# An antibody Fv against a Bacteroidota nucleotidyltransferase domain protein

The target is a nucleotidyltransferase domain-containing protein from Bacteroidota.

Target sequence: MKSPITMDSILQTLHNSLPALKSKYPLQTLGVYGSYSRGEETTNSDLDIVYETLPNTYLTLHNFLSLQQDLNQITQLKIDLVNKKYMNDVVWLTAQKDVVYV

Starting heavy and light chains, each numbered sequentially: VH: EVQLQESGPSLVKPSQTLSLTCSVTGDSITSNFWSWIRKFPGNKLEYMGYIYNKNNILYHPSLKSRISITRDTSKNQYYLQLNSVTTEDTATYYCARLDKYYWGQGTSVTVSS VL: DIVLTQSPATLSVTPGDSVSLSCRASQSLGNDLHWYQQKSHESPRLLIKYASELVSGIPSRFSGSGSGTDFTLSINSVETEDFGMYFCQQSLNPFPTFGGGTKLEIK

Computed backbone of the complex, before any changes:
């Protein structure tokens, strides 16, 4: 399968899917960071996604992997998924400058 | 079917680094929760941490200053390093993938001078 | 951390007795609580997943119940092979935690 994958198309695809994702997962925010958000992606780049859950809610290990799979199906990209709360502080210092929220 | 097998030394001296290898067959070690768990002599289990991918590695807060979990995807192996061990690190160490309830056989490590 | 408190620490029973093991969570888990058996020198064996789902191949004398913060593993008519350690485990992200265990031993 071949499709043009741009940051704008990724954001539109995620935006269109966000209601369905929020109905299935207790998501507060979903953001794209890393090479795609900076326009530095290559054909081998993973799509870096950061999320937050609603207050006092959680994802199980199974739900995390399910969300990763859903995002992979939605975008047709390999997904690198992380919970903002547990993201490495050094990584977040860089990512917070570039993150684009859906 | 997925199998996990721990390997490494059974005896480590205090202040040294404990290094263990988990060899995985039957599945690729990319983008999943590949974990280390240990069981102390009193039968208490402690979740030590996981490696999921390059951006998502988590360590138990009590170990964060001493622990490193890494992987070599070409060998389908992931690794535990625990620095500056003491006798309190004596335990059976397991590699595990808990979302599928897979456990290795465990490897007994004694920290003693 | 989500703390799982198991009680009692030890149960001494005779084969044929029926027993219940308790696991209490420091916050609601819904049904995301799993039970393992561990015998000496073996890796943990999953008995019950998601509070009440009996794993294929596990004898029907084992059952699980509860939700939220209070969970119970029941063994109806203990057999000699059932002696060992029993752990509860929650699997919430960021990382799982385990109960302190209940030792089931012969009286």
């Amino acid at each position: 399968m071949k499709s043009p994958i741009t940051m704008d198309s990724i954001l539109q695809t995620l935006h269109n899917s966000l209601p369905a994702l929020k109905s299935k997962y207790p998501l507060q925010t979903l953001g794209v960071y890393g090479s795609y958000s900076r326009g530095e992606e290559t054909t081998n780049s993973d799509l870096d996604i950061v999320y937050e859950t609603l207050p006092n809610t959680y994802l199980t290990l199974h739900n995390f992997l399910s969300l990763q799979q859903d995002l992979n199906q939605i975008t047709q990209l390999k997904i690198d998924l992380v919970n903002k709360k547990y993201m490495n502080d050094v990584v977040w210092l860089t990512a917070q400058k570039d993150v684009v929220y859906v | 079917e997925v199998q996990l097998q721990e390997s490494g030394p059974s005896l480590v001296k205090p202040s040294q680094t404990l290094s263990l290898t988990c060899s995985v067959t039957g599945d690729s070690i990319t983008s999943n929760f590949w974990s280390w768990i240990r069981k102390f002599p009193g039968n208490k289990l402690e979740y030590m941490g996981y490696i999921y991918n390059k951006n998502n590695i988590l360590y138990h807060p009590s170990l964060k200053s001493r622990i490193s979990i890494t992987r070599d995807t070409s060998k389908n192996q992931y690794y535990l390093q625990l620095n500056s061990v003491t006798t309190e690190d004596t335990a059976t160490y397991y590699c595990a993938r808990l979302d599928k309830y897979y456990w290795g056989q465990g490897t007994s490590v004694t920290v003693s001078s | 951390d989500i703390v799982l408190t198991q009680s009692p620490a030890t149960l001494s029973v005779t084969p044929g007795d029926s027993v219940s093991l308790s696991c209490r969570a420091s916050q609601s888990l819904g049904n995301d609580l799993h039970w393992y058996q561990q015998k000496s020198h073996e890796s943990p064996r999953l008995l019950i997943k998601y509070a009440s789902e009996l794993v294929s191949g596990i004898p029907s004398r084992f059952s699980g119940s509860g939700s939220g913060t209070d969970f119970t593993l029941s063994i109806n008519s203990v057999e000699t092979e059932d002696f060992g350690m029993y752990f509860c485990q929650q699997s919430l992200n960021p990382f799982p935690t385990f109960g302190g265990g209940t030792k089931l031993e012969i009286k």

All structures and effects described here come from computational prediction, not measurement, and real binding may differ.

## The light-chain loops and the target helix

Step 1 makes two mutations in CDR-L3, light Leu92→Ile and Asn93→Trp. The variant is predicted to bind more strongly, and it becomes the baseline. Light residue 92 shifts its packing from target Thr60 to Tyr58. Light Trp93 keeps the backbone hydrogen bond that Asn made with target Leu59 and adds packing against Leu61 and Phe64. Covering these hydrophobic helix residues with a large ring is a plausible source of the gain, although neither mutation is tested alone. Contacts also shift elsewhere: heavy Asn56, for example, gains a hydrogen bond to target Asp80, while heavy Tyr52 leaves Phe64 and Leu65.

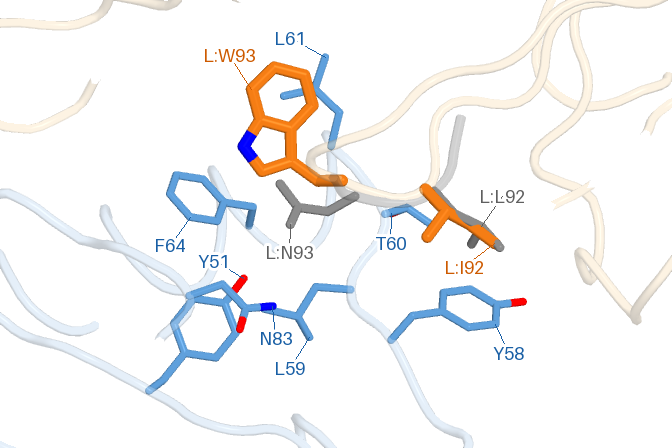
Light Leu92→Ile and Asn93→Trp near target Tyr58, Leu59, Thr60, Leu61 and Phe64, with old side chains in gray, new ones in orange and target residues in blue. These views use one predicted model apiece and draw its polar contacts as dashes; the discussion ignores those that don't recur across predictions.

Step 2 combines heavy Phe33→Ala with light Tyr50→Thr and Pro94→Ser. Following these mutations, the binder is predicted to hold the target far less tightly, so the baseline stays. In the baseline, heavy Phe33 of CDR-H1 lies against target Phe64 and Leu65, light Pro94 rests on Tyr86, and light Tyr50 only grazes His62. The variant has no reliable pose. Stripping nonpolar surface from two contacts could explain this, but the blame cannot be divided.

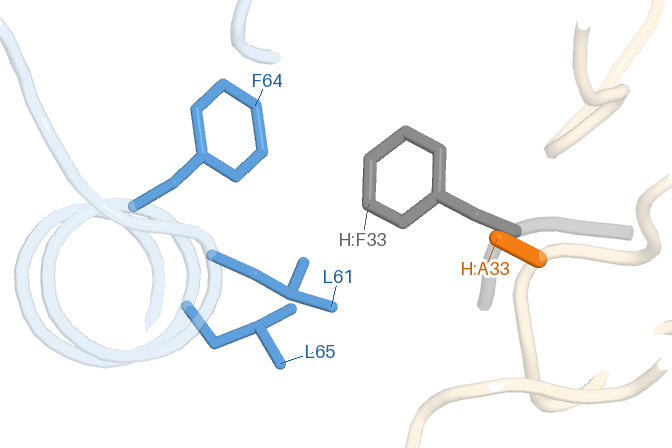
Heavy Phe33→Ala beside target Leu61, Phe64 and Leu65, with the variant overlaid on the baseline pose.

Step 3 introduces light Leu29→Asp in CDR-L1 and Tyr50→Lys in CDR-L2. My guess from the prediction is that binding is essentially unchanged, and neither is kept. Before and after, light residue 29 just brushes target Tyr58 and light residue 50 just brushes His62. Such marginal positions seem able to take a charge, presumably because they remain exposed to water.

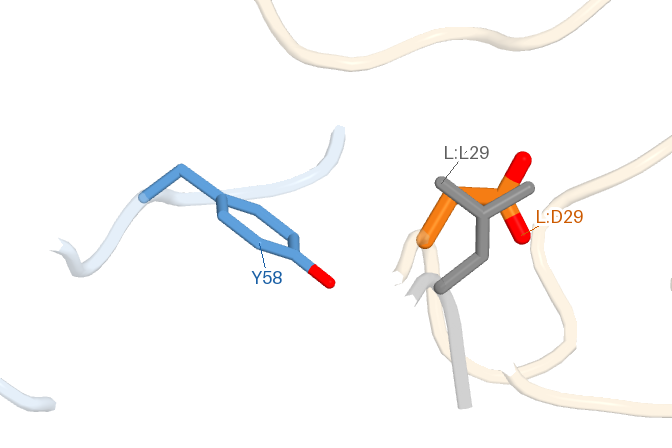
Light Leu29→Asp beside target Tyr58.

## The heavy-chain loops and light position 32

Step 4 is heavy Tyr52→Asn in CDR-H2. The predicted call is little effect on binding, and the baseline stands. The tyrosine makes only glancing contact with target Gln68, Ile79 and Asp80, and the shorter asparagine has no consistent partner. The ring apparently contributes little here, despite its size.

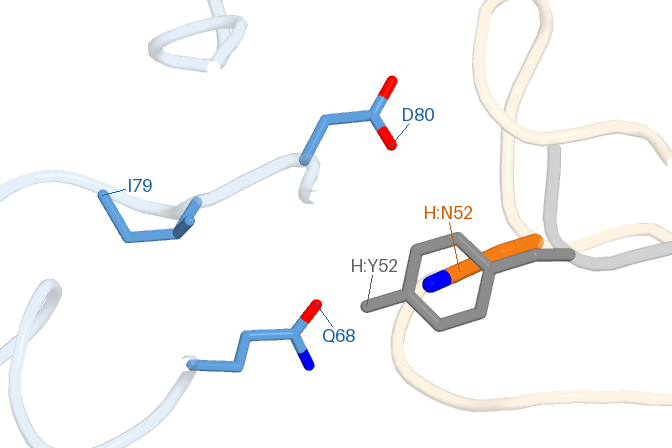
Heavy Tyr52→Asn near target Gln68, Ile79 and Asp80.

Step 5 pairs heavy Phe33→Leu with light Asp32→Leu in CDR-L1. Predicted affinity goes down, and the pair is dropped. Heavy Leu33 gives up the packing on target Phe64 and Leu65 and scarcely reaches Leu61, while light residue 32 still sits against Thr60. Heavy Tyr52 picks up target Gln68, but two hydrogen bonds disappear: heavy Asn53 to target Asp80, and the backbone bond from light Ser91 to target Leu61. Leucine may be a poor substitute for the flat ring, though either mutation could be responsible.

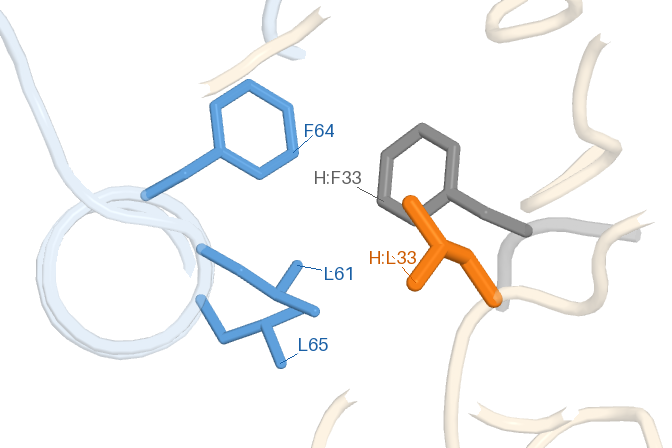
Heavy Phe33→Leu facing target Leu61, Phe64 and Leu65.

Step 6 brings heavy Tyr52→Phe and Leu58→Val, both in CDR-H2, together with light Asp32→Ser. This variant is expected to bind more strongly, and all three enter the baseline. Without the hydroxyl, heavy Phe52 packs against target Asp80. Heavy Val58 keeps the contact with target Tyr86, light Ser32 keeps the one with Thr60, and light Tyr50 now settles against His62. Slightly smaller side chains may let the surfaces fit more closely, but no single mutation can take the credit.

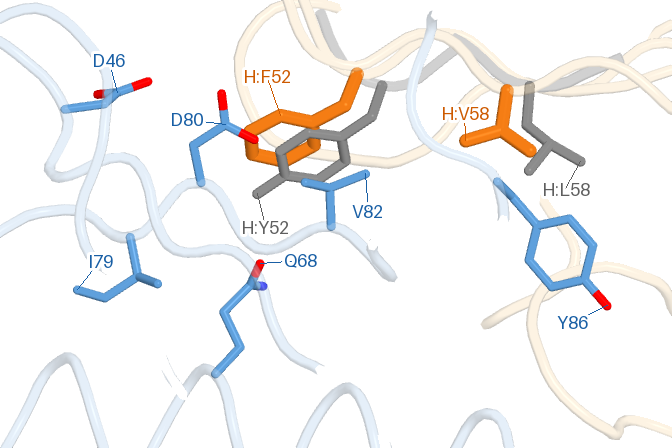
Heavy Tyr52→Phe and Leu58→Val near target Gln68, Asp80, Val82 and Tyr86.

Step 7 tries heavy Phe33→Ser, Val58→Ile and, in CDR-H3, Leu98→Tyr. With these, the binder is expected to bind far less tightly, and the baseline is retained. The original residues meet target Phe64, Tyr86 and, faintly, Leu61, respectively. The variant cannot be placed with confidence. A small polar serine is an unlikely partner for target Phe64, but the two enlarged side chains are suspects too.

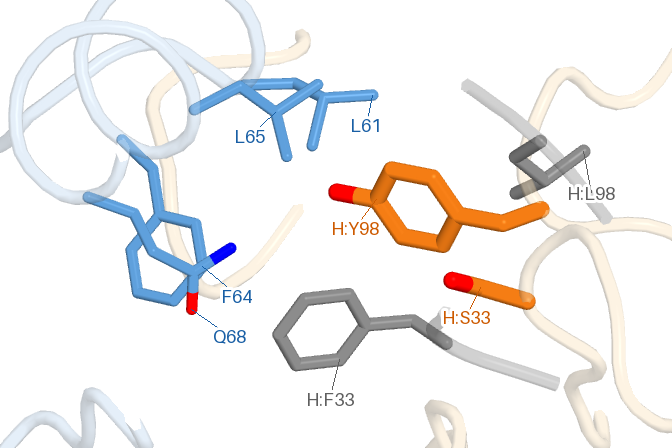
Heavy Phe33→Ser and Leu98→Tyr near target Leu61, Phe64, Leu65 and Gln68.

Step 8 changes only light Ser32→Lys. Going by the prediction, I expect much weaker binding, so serine stays. Both side chains pack against target Thr60, and the contacts do not explain the loss. One possibility is that a long, positively charged side chain is hard to accommodate where the shorter serine and aspartate fit.

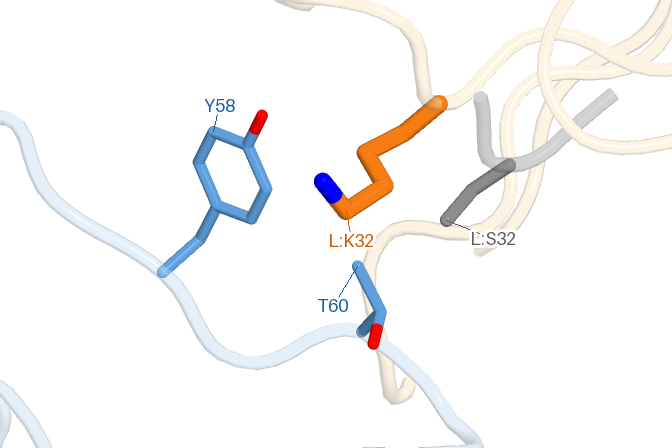
Light Ser32→Lys beside target Tyr58 and Thr60.

## CDR-H2, CDR-H3 and the strand around target Asp80

Step 9 combines heavy Asn56→Asp, Val58→Ile and Leu98→Ile. The predicted call is sharply reduced binding, and none is carried forward. In the baseline, heavy Asn56 hydrogen-bonds to target Asp80 and the Leu81 backbone, and packs against Asp80 and Val82. No dependable pose emerges for the variant. Aspartate would put a negative charge next to target Asp80, so repulsion is a reasonable inference, although the changes near target Tyr86 and Leu61 may also matter.

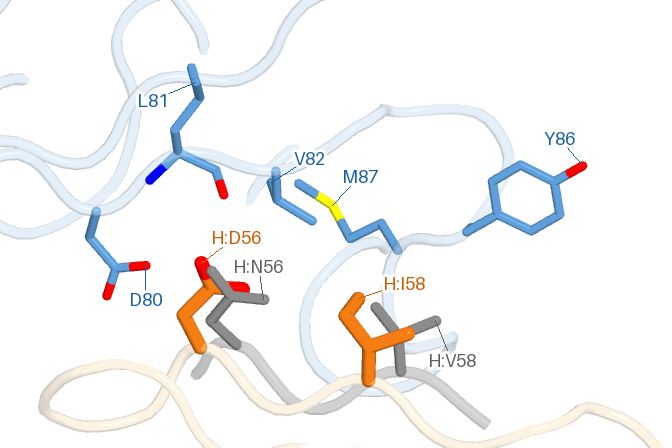
Heavy Asn56→Asp and Val58→Ile near target Asp80, Leu81, Val82 and Tyr86.

Step 10 is heavy Asn56→His alone. Predicted affinity goes up, and this becomes the baseline. Histidine keeps the hydrogen bond to target Asp80 and the packing on Asp80 and Val82, but gives up the bond to the Leu81 backbone. Light Ile92 also gains contact with target Thr60. The imidazole ring may suit this spot because it can donate a hydrogen bond to the carboxylate while offering a broader face for packing. Notice that a design can rank higher while losing a hydrogen bond.

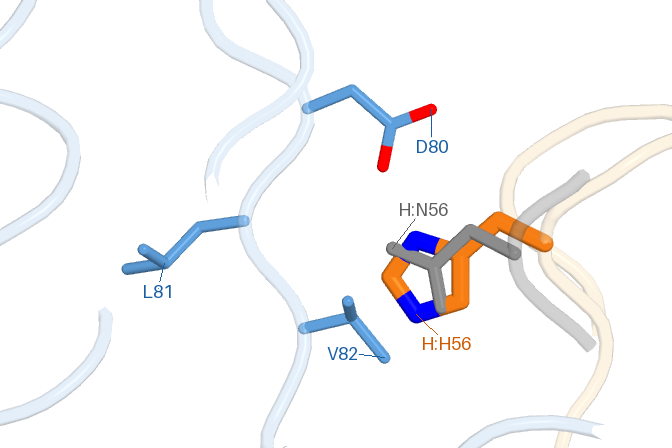
Heavy Asn56→His beside target Asp80, Leu81 and Val82.

Step 11 makes heavy Phe33→Tyr, Leu98→Gly and Asp99→Ser. The variant is predicted to bind far less strongly and is set aside. Heavy Phe33 packs on target Phe64 in the baseline, while the two CDR-H3 residues only skim the helix at Leu61 and, for heavy Asp99, Leu65. The prediction settles on no trustworthy pose. Tyrosine might push a hydroxyl into a hydrophobic patch, or glycine might loosen CDR-H3; this step cannot separate the explanations.

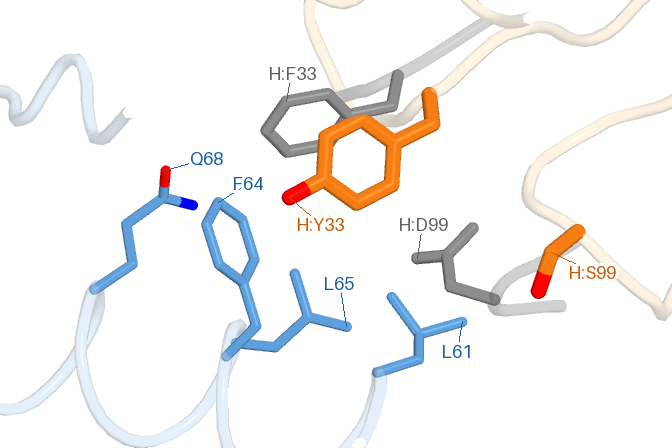
Heavy Phe33→Tyr and Asp99→Ser near target Leu61, Phe64 and Leu65, with the variant overlaid on the baseline pose.

Step 12 pairs heavy His56→Ile with Leu98→Pro. Following this pair, the binder is predicted to bind much less tightly, and the baseline holds. Again the pose is too uncertain to read. Isoleucine cannot supply the side-chain hydrogen bond that histidine gives target Asp80, and proline could distort CDR-H3 near target Leu61. Either might be enough.

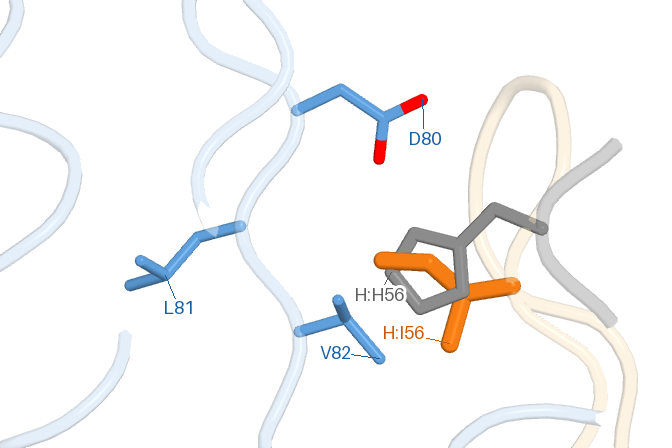
Heavy His56→Ile beside target Asp80, Leu81 and Val82.

## Around target Tyr58 and the helix face

Step 13 combines heavy Thr30→Ala and Phe52→Trp with light Leu29→Gln. My reading of the prediction is that binding stays about the same, so the baseline is unchanged. Heavy residue 30, in CDR-H1, loses its faint contact with target Lys78, and the larger ring at heavy 52 trades Asp80 for Gln68. Light Gln29 now packs on target Tyr58, but the backbone hydrogen bond between light Ser28 and Tyr58 is lost, as is the contact of light Ile92 with Thr60. The gains and losses may simply cancel.

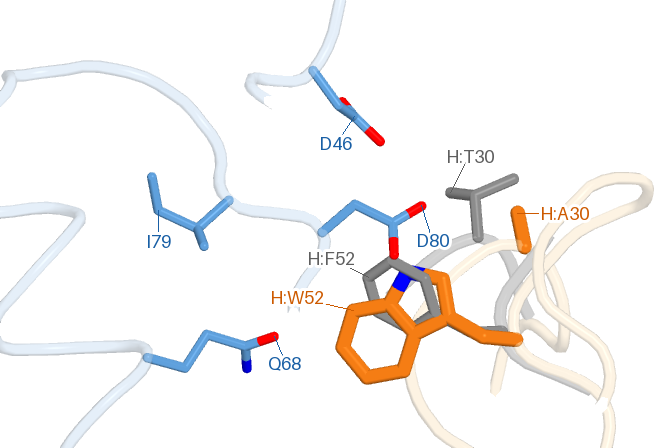
Heavy Phe52→Trp and Thr30→Ala, with target Gln68, Ile79 and Asp80 drawn.

Step 14 is light Ile92→Tyr. The predicted call is greatly reduced binding, and isoleucine stays. Tyrosine still packs on target Tyr58 and Thr60, but its neighbors suffer: light Ser28 loses its hydrogen bond to Tyr58, and light Ser32 leaves Thr60. Farther away, heavy Phe52 leaves target Asp80 while heavy Phe33 gains Leu65. The ring may be too bulky for a place that accepts leucine or isoleucine.

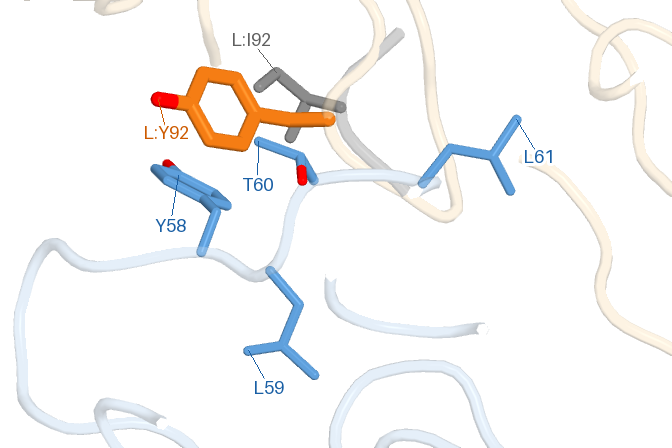
Light Ile92→Tyr against target Tyr58, Leu59, Thr60 and Leu61.

Step 15 tests heavy Phe33→Val by itself. Predicted affinity falls steeply, and the mutation is dropped. Where phenylalanine packs on target Phe64, valine makes only slight contact with Leu61, Phe64 and Leu65. Heavy Phe52 shifts from target Asp80 to Phe64 and Gln68, heavy Asn53 swaps its hydrogen bond to Asp80 for one to the Ile79 backbone, and light Ser32 loses Thr60. This suggests that the phenyl ring both covers the helix and helps hold the surrounding contacts in register.

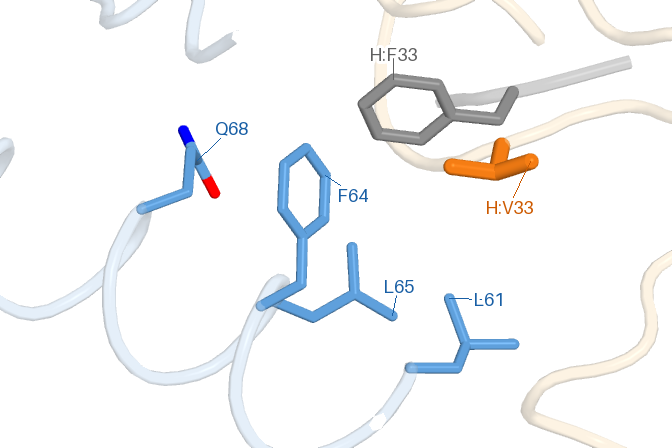
Heavy Phe33→Val facing target Leu61, Phe64, Leu65 and Gln68.

Step 16 isolates heavy Leu98→Tyr. The variant is predicted to bind far less strongly, so leucine remains. It yields no convincing pose, even though the leucine hardly touches target Leu61. Contacts alone cannot account for this. Heavy Leu98 may instead support the shape of CDR-H3 or the pairing of the chains. This mutation could also be enough to explain step 7.

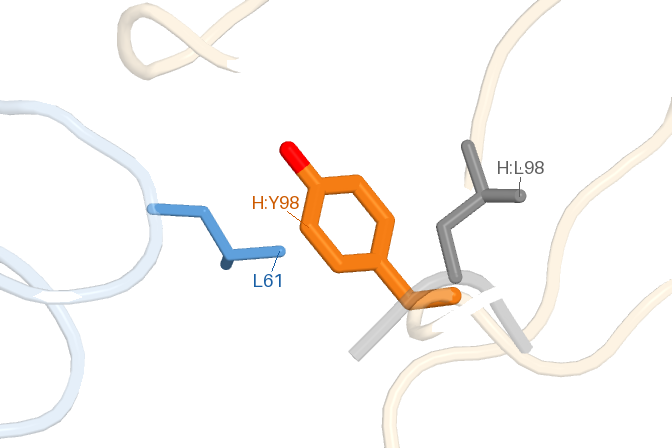
Heavy Leu98→Tyr beside target Leu61, with the variant overlaid on the baseline pose.

Step 17 joins heavy Leu98→Met with light Ser32→His and Pro94→Ile. After these mutations, the binder is expected to bind far less tightly, and the baseline stays. The original residues lie by target Leu61, Thr60 and Tyr86, respectively, and the variant's pose is unresolved. Histidine may crowd light position 32, removing proline may relax CDR-L3, and methionine may fit heavy position 98 poorly. Their shares are unknown.

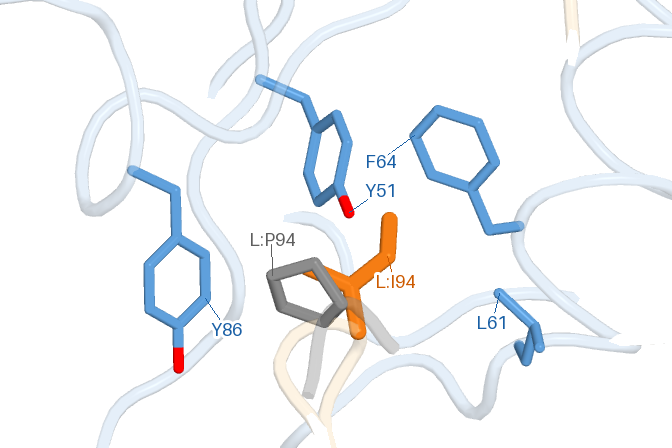
Light Pro94→Ile near target Tyr51, Leu61, Phe64 and Tyr86.

## The interface as a whole

The best design is the baseline from step 10, which has a confidently modelled interface and is predicted to bind far better than the start. It carries heavy Tyr52→Phe, Asn56→His and Leu58→Val, and light Asp32→Ser, Leu92→Ile and Asn93→Trp.

Its sequence is: VH: EVQLQESGPSLVKPSQTLSLTCSVTGDSITSNFWSWIRKFPGNKLEYMGYIFNKNHIVYHPSLKSRISITRDTSKNQYYLQLNSVTTEDTATYYCARLDKYYWGQGTSVTVSS VL: DIVLTQSPATLSVTPGDSVSLSCRASQSLGNSLHWYQQKSHESPRLLIKYASELVSGIPSRFSGSGSGTDFTLSINSVETEDFGMYFCQQSIWPFPTFGGGTKLEIK

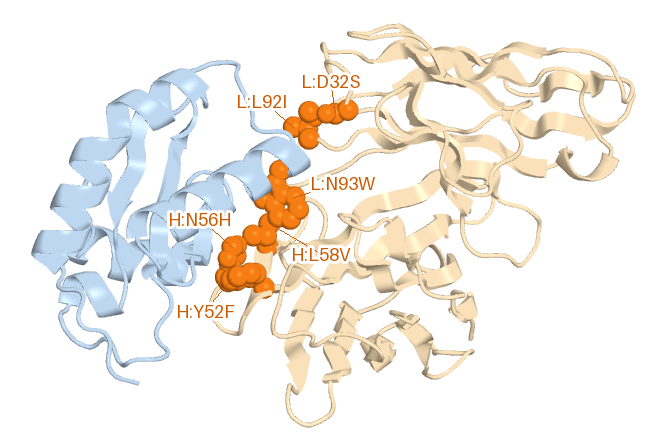
The whole final complex, with the target in pale blue, the binder in pale orange and the side chains that differ from the start as orange spheres.

On the target helix, the predictions favor aromatic cover: heavy Phe33 on Phe64, and light Trp93 on Leu61 and Phe64. Every variant that replaces heavy Phe33 fares worse, although only valine is tested alone. Along the adjoining loop, they favor a compact hydrophobic residue at light 92 against target Tyr58 and Thr60, and a small one at light 32. Backbone hydrogen bonds from light Ser28, Ser91 and Trp93 fasten this stretch at target Tyr58, Leu61 and Leu59, respectively.

At target Asp80, the predictions favor hydrogen-bond donors, namely heavy Asn53 and His56, with the histidine also packing on Val82. Light Pro94 and Phe95 cover target Tyr86, and heavy Lys64 in the framework forms a salt bridge with target Asp89. Heavy 52 and light 29 appear fairly tolerant of change.

The predictions argue against tyrosine at light 92, lysine at light 32 and, less directly, an acidic or purely hydrophobic residue at heavy 56. They also favor leaving heavy Leu98 alone: it scarcely meets the target, yet no variant that replaces it keeps a reliable pose.